# Reading a nanobody interface with ribosomal protein bS18

A lone tyrosine supplies the only aromatic ring in this site on bS18, a bacterial small ribosomal subunit protein. The rest includes a basic, proline-containing loop and short helical stretches. Our binder is a nanobody. The structures are models and the effects on binding are computed estimates, none checked by experiment.

Target: MRRKQRKRAKPPVDLRFDYKEPESFRSYITEHGKIIPRRVTGLNTFQQRQLTTAVKQARVLAFLPFTTKHISRGEV

Starting nanobody: QVQLVESGGGLVQAGGSLRLSCAASGSISGIINMGWYRQAPGKQRELVATIERSGYTNYADSVKGRFTISRDNAKNTVYLQMNSLKPEDTAVYYCRHYLRERGWFYDYWGQGTQVTVSS

In silico complex, binder last:
């Protein structure tokens, strides 16, 4: 096994997205706070909708800003 | 590269206990979900217990109340405490780490550890 074979990981079926707990979806948003599209996440349609709902609820209820400032250098 | 090393499997009498450990080698950031799956002969691999980065846990109905998943963040190790074992728990137990690193999603699996529960 000389080189890594890239294979799209299959997301666990039990993933949970909680708007009160941004760590539950933090890996599915970009450094700039945008929701990662389904083609990249590999989530099924139901999971992606749950992710989107949780992120949007977290933004509205001030559990998550619209951009994530701590991922990289400051944003302008 | 991440390598997963399972330990703690073996032969045990019904009603007994075992503790499985899964240690990850290498640098792992971006952990999303970790856990244990099992496969009995002639059956499909099934979820046993998982723990999310946040600490939220999920269990298969067949193991609720008997199995406990936990982790040691400092050691990149996940544990499965299995109590009140039944012959139906006999299987190869696989550790899984699911993570995101540098924009890509990866899953890593251990080679498996045999758990045999005799009546």
């Amino acid at each position: 096994m000389r080189r890594k074979q890239r294979k799209r990981a299959k997301p666990p079926v039990d993933l949970r997205f909680d708007y009160k707990e941004p760590e539950s979806f933090r890996s599915y948003i970009t450094e700039h706070g945008k929701i990662i599209p389904r083609r990249v996440t590999g989530l099924n349609t139901f999971q992606q909708r749950q992710l989107t709902t949780a992120v949007k609820q977290a933004r509205v209820l001030a559990f998550l800003p619209f951009t994530t400032k701590h991922i990289s250098r400051g944003e302008v | 590269q991440v390598q997963l090393v399972e330990s703690g499997g073996g032969l045990v009498q019904a009603g007994g206990s075992l503790r499985l450990s899964c240690a990850a080698s290498g640098s792992i950031s971006g952990i999303i979900n970790m856990g244990w799956y099992r496969q009995a002969p002639g059956k499909q691999r099934e979820l046993v217990a998982t723990i999310e980065r946040s600490g939220y846990t999920n269990y298969a109905d067949s193991v609720k109340g008997r199995f406990t998943i936990s982790r040691d963040n400092a050691k990149n190790t996940v544990y499965l405490q299995m109590n009140s074992l039944k012959p139906e728990d006999t299987a190869v137990y696989y550790c899984r780490h699911y993570l995101r690193e540098r924009g890509w999603f990866y899953d890593y699996w251990g080679q498996g550890t045999q758990v045999t529960v005799s009546s």

Numbering runs sequentially along each chain, without an antibody scheme. Each step changes one nanobody residue in the working design, the best so far, and is judged against that design.

## 1. Glu52Gln

Glu52 in CDR2 forms a salt bridge with target Arg16 and hydrogen-bonds to its backbone. The predicted effect is positive, and Gln52 enters the working design. Glutamine keeps the backbone bond and packs against target Leu15 and Arg16, while binder Ser54 gains contact with target Ser24. Polar fit seems to matter more here than charge.

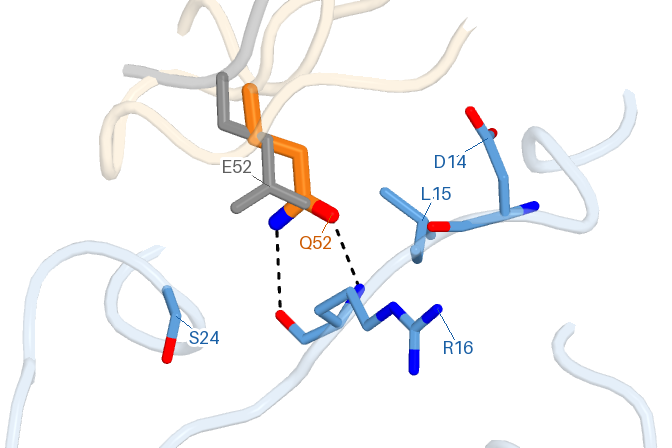
Glu52Gln beside target Leu15 and Arg16, with the old side chain gray, the new one orange and target residues blue. Throughout, dashed lines are the polar contacts of just the one model drawn; the description keeps to bonds found in a majority of the models.

## 2. Gln52Phe

Gln52 lies against target Leu15 and Arg16, bonded to the latter's backbone. Phenylalanine ranks far worse, so glutamine stays. No reliable binding pose emerges, perhaps because the bulky ring cannot make the hydrogen bond that glutamate and glutamine share.

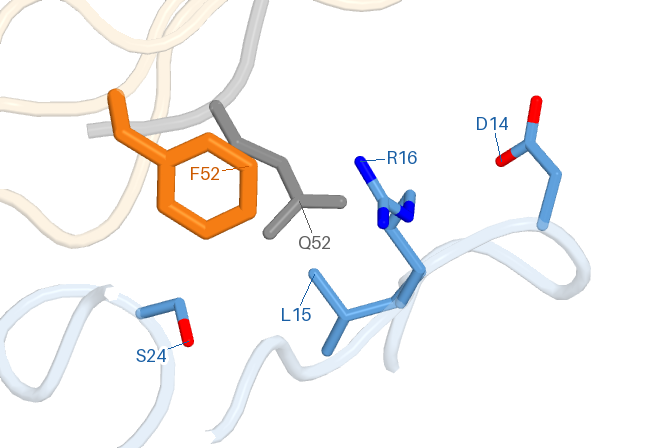
Gln52Phe near target Asp14, Leu15 and Arg16.

## 3. Asp107Ser

In the working design, CDR3's Asp107 touches target Ala9 and holds Arg6 through a salt bridge and a backbone hydrogen bond. The calculation disfavors serine, and it is dropped. Ser107 bonds backbone to backbone with target Lys7 instead. New hydrogen bonds appear elsewhere, but binder Ile32 and Arg53 lose contacts. An acid probably suits this basic stretch better.

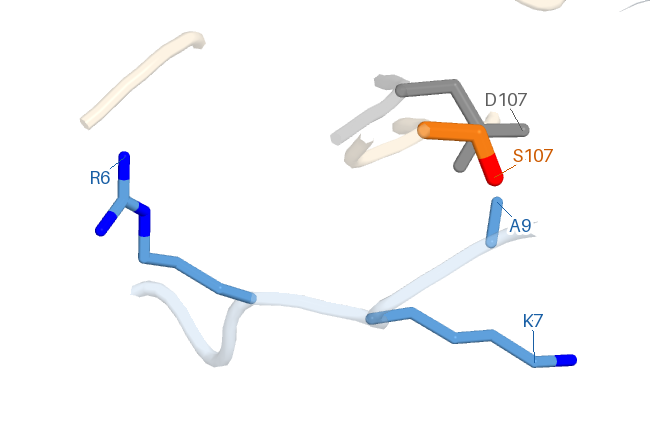
Asp107Ser with target Arg6, Lys7 and Ala9.

## 4. Ile32Leu

Ile32 in CDR1 rests on target Ser27 and Tyr28. Predicted affinity is lower with leucine, so isoleucine remains. Leu32 touches the same residues, and other binder positions even gain contacts, leaving the result without a clear explanation.

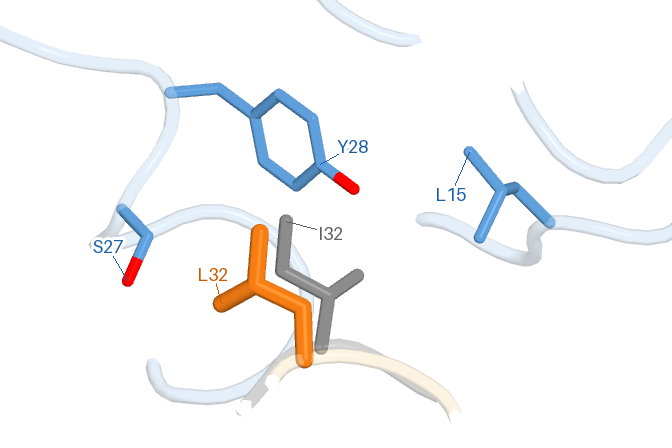
Ile32Leu with target Leu15, Ser27 and Tyr28.

## 5. Tyr56Asp

Tyr56 in CDR2 leans on target Arg16. The change is computed to be strongly unfavorable and is discarded. The model no longer settles on a dependable pose. Although aspartate could pair with arginine, it probably cannot replace the broad surface of a ring.

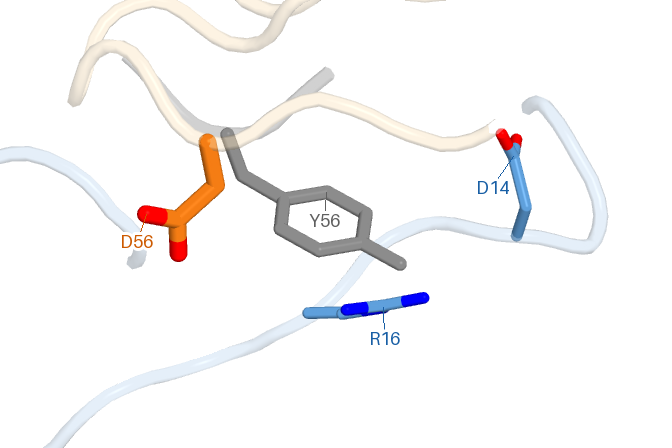
Tyr56Asp near target Asp14 and Arg16.

## 6. Phe105Leu

Phe105 in CDR3 packs against target Tyr28, Val40 and Thr41, and its backbone bonds to that of Ala9. Leucine ranks much worse and is set aside. The binder's placement becomes uncertain, suggesting that this patch needs a ring's size and flatness as well as hydrophobicity.

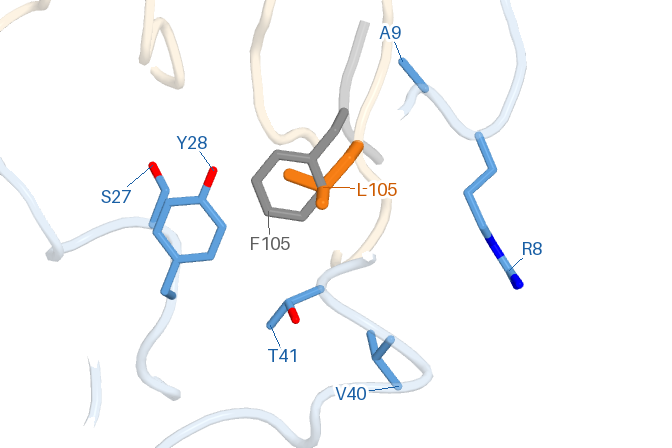
Phe105Leu among target Ala9, Tyr28, Val40 and Thr41.

## 7. Asn33Ala

Asn33 in CDR1 sits against target Pro12. The calculation favors alanine, which joins the working design. Ala33 only grazes target Pro12 and Leu15. Binder Leu47 and Thr50 gain packing on target Asp14, and Tyr56 on Glu21, although binder Asn58 loses its hydrogen bond to Asp14. A smaller side chain may let its neighbors settle closer.

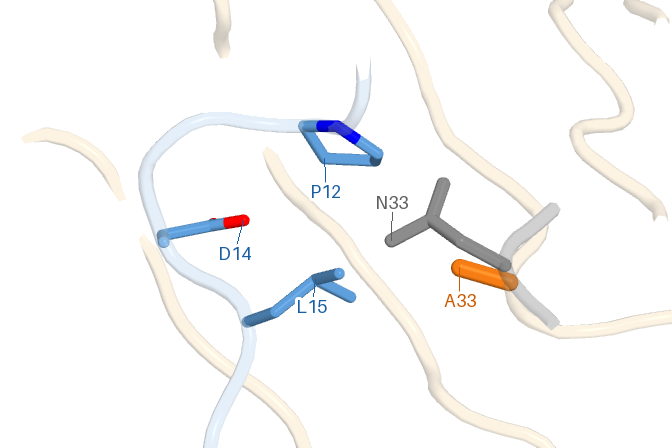
Asn33Ala beside target Pro12, Asp14 and Leu15.

## 8. Ser54Arg

Ser54 in CDR2 touches target Glu23 and Ser24. The predicted effect is negative, and serine is retained. Arg54 forms a salt bridge with target Glu21, but binder Arg53 loses its bond to target Ser27, and binder Tyr56 leaves Ser24. The long side chain may disturb more than its charge repays.

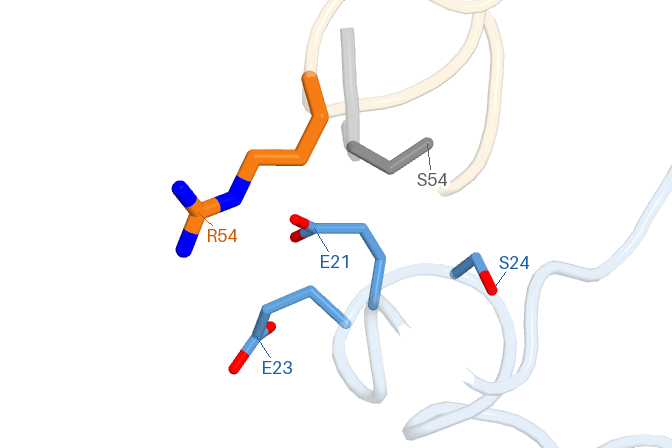
Ser54Arg with target Glu21, Glu23 and Ser24.

## 9. Tyr98Glu

Tyr98 in CDR3 covers target Ala9, Lys10, Pro11 and Pro12 and hydrogen-bonds to Tyr28. With glutamate, predicted affinity is much lower, so the change is rejected. The nanobody adopts a different pose, with Glu98 in a salt bridge to target Arg26. A charged group is probably a poor substitute for a ring lying against prolines.

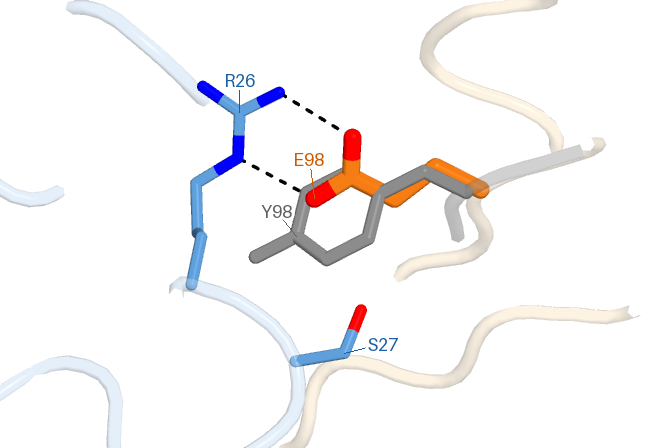
Tyr98Glu near target Arg26 and Ser27, with the old binder laid onto the new pose.

## 10. Asp107Val

In the present working design, Asp107 simply packs against target Ala9. Valine is strongly disfavored by the calculation, and aspartate stays. Val107 still touches Ala9, while contacts elsewhere are both gained and lost, so the size of the penalty is unexplained. As with serine, removing negative charge near a basic loop may contribute.

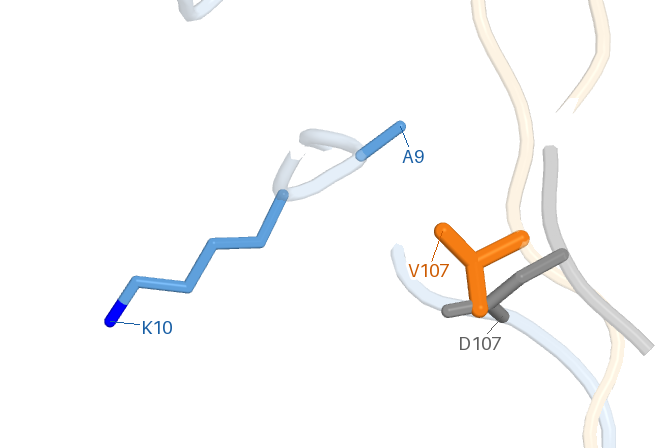
Asp107Val beside target Ala9 and Lys10.

## 11. Tyr98Leu

Tyr98 again starts against the target's Ala9 to Pro12 stretch, bonded to Tyr28. The predicted effect is strongly negative, and leucine is not adopted. No trustworthy pose is found. A branched hydrophobic side chain apparently cannot cover this stretch as tyrosine does.

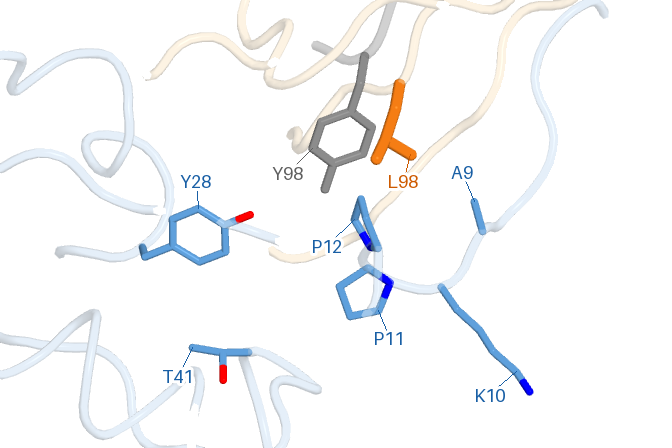
Tyr98Leu with target Ala9 to Pro12 and Tyr28.

## 12. Tyr98Phe

This change removes only the hydroxyl from Tyr98, which packs along target Ala9 to Pro12 and bonds to Tyr28. Phenylalanine ranks better and is carried forward. It keeps the packing without the hydrogen bond. Binder Thr50 gains contact with target Pro12, Tyr106 with Lys7, and Asn58 bonds to the backbone of target Asp14. Taken with glutamate and leucine, this points to the ring as the essential feature.

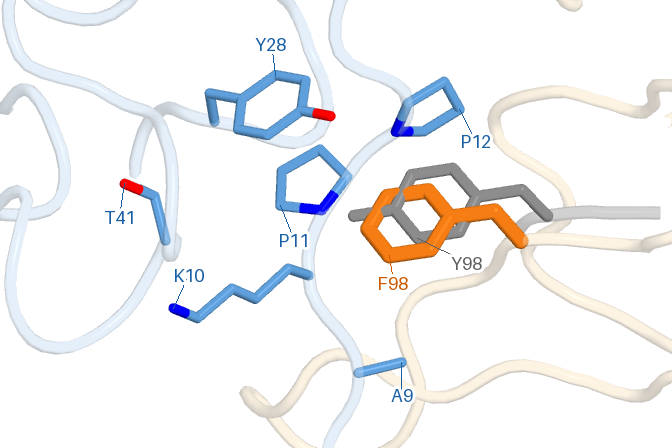
Tyr98Phe with target Ala9 to Pro12 and Tyr28.

## 13. Arg53Tyr

Arg53 in CDR2 makes a salt bridge with target Glu23 and a hydrogen bond to Ser27. The change is computed to be unfavorable, so arginine remains. Tyr53 finds no lasting partner, and binder Thr50 loses target Pro12. Losing arginine's charge and polar reach is the likely cost.

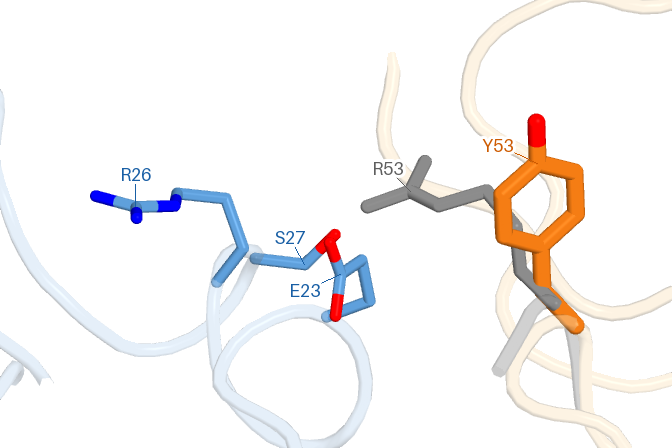
Arg53Tyr near target Glu23, Arg26 and Ser27.

## 14. Arg100Pro

Arg100 in CDR3 hydrogen-bonds to the backbone of target Ser27. Predicted affinity falls sharply, and proline is discarded. The complex cannot be modeled with confidence. Proline donates no hydrogen bond and may also distort the loop.

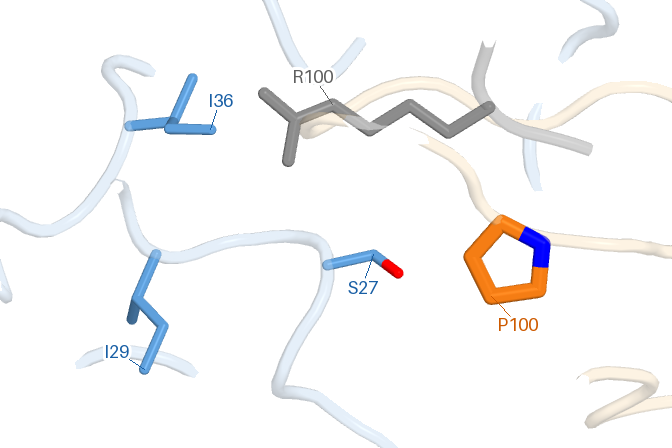
Arg100Pro with target Ser27, Ile29 and Ile36.

## 15. Arg53Phe

Arg53 still links target Glu23 and Ser27. Phenylalanine ranks worse and is not kept. Phe53 only brushes Glu23, while binder Thr50 loses target Pro12 and binder Asn58 loses its bond to target Asp14. Neither ring tried here seems able to replace the charged side chain.

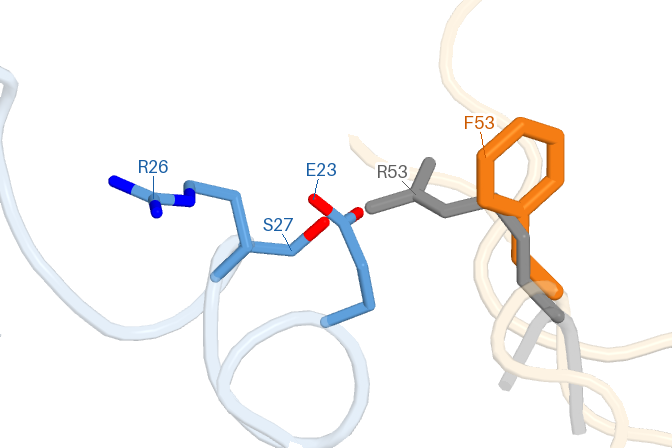
Arg53Phe near target Glu23, Arg26 and Ser27.

## 16. Arg100Glu

The contact at stake is again Arg100's bond to the target Ser27 backbone. The calculation strongly disfavors glutamate, leaving the working design unchanged. No convincing pose results. Like proline, glutamate lacks a side-chain donor for a backbone carbonyl, which may account for both outcomes.

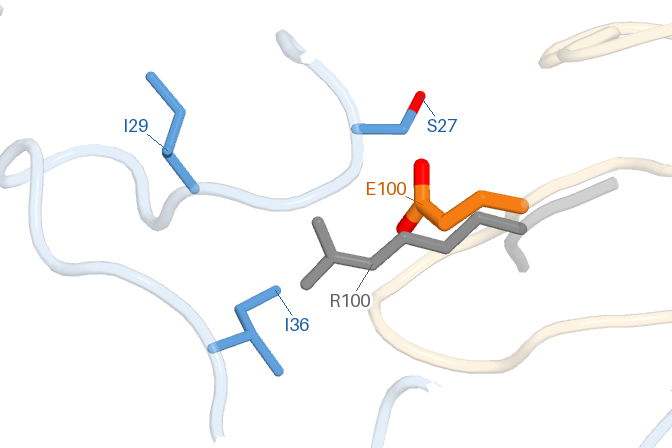
Arg100Glu with target Ser27, Ile29 and Ile36.

## What this target asks of a binder

The best design combines Glu52Gln, Asn33Ala and Tyr98Phe. It ranks far better than the start, and its interface is predicted with confidence.

Final nanobody: QVQLVESGGGLVQAGGSLRLSCAASGSISGIIAMGWYRQAPGKQRELVATIQRSGYTNYADSVKGRFTISRDNAKNTVYLQMNSLKPEDTAVYYCRHFLRERGWFYDYWGQGTQVTVSS

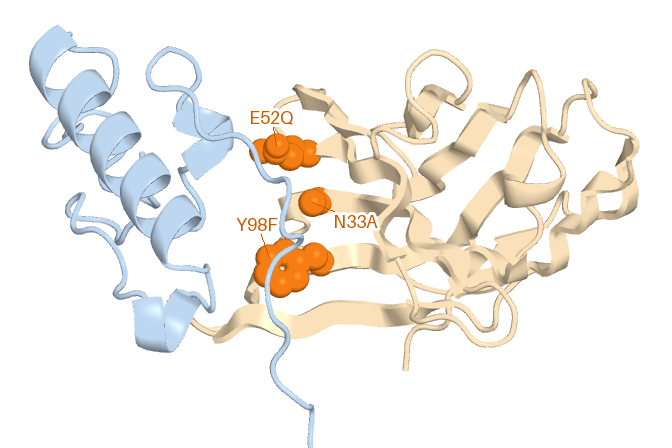
The final complex, with the target pale blue, the binder pale orange and the changed side chains as orange spheres.

The predictions favor an interface carried by aromatic rings: binder Phe98 along target Ala9 to Pro12, Phe105 against Tyr28, Val40 and Thr41, and Tyr56 beside Arg16. Around these, they favor polar side chains with specific partners: binder Gln52 for the target Arg16 backbone, Arg53 for Glu23 and Ser27, and Arg100 for the Ser27 backbone. Aspartate is preferred at binder position 107, near the target's basic loop, isoleucine at 32, and small residues at 33 and 54.

The calculations argue against trading those rings for leucine or acids, placing rings at binder positions 52 or 53, and putting proline or glutamate at 100. They also caution against judging a change by its salt bridges alone, since here a design can gain one and rank worse, or lose one and rank better.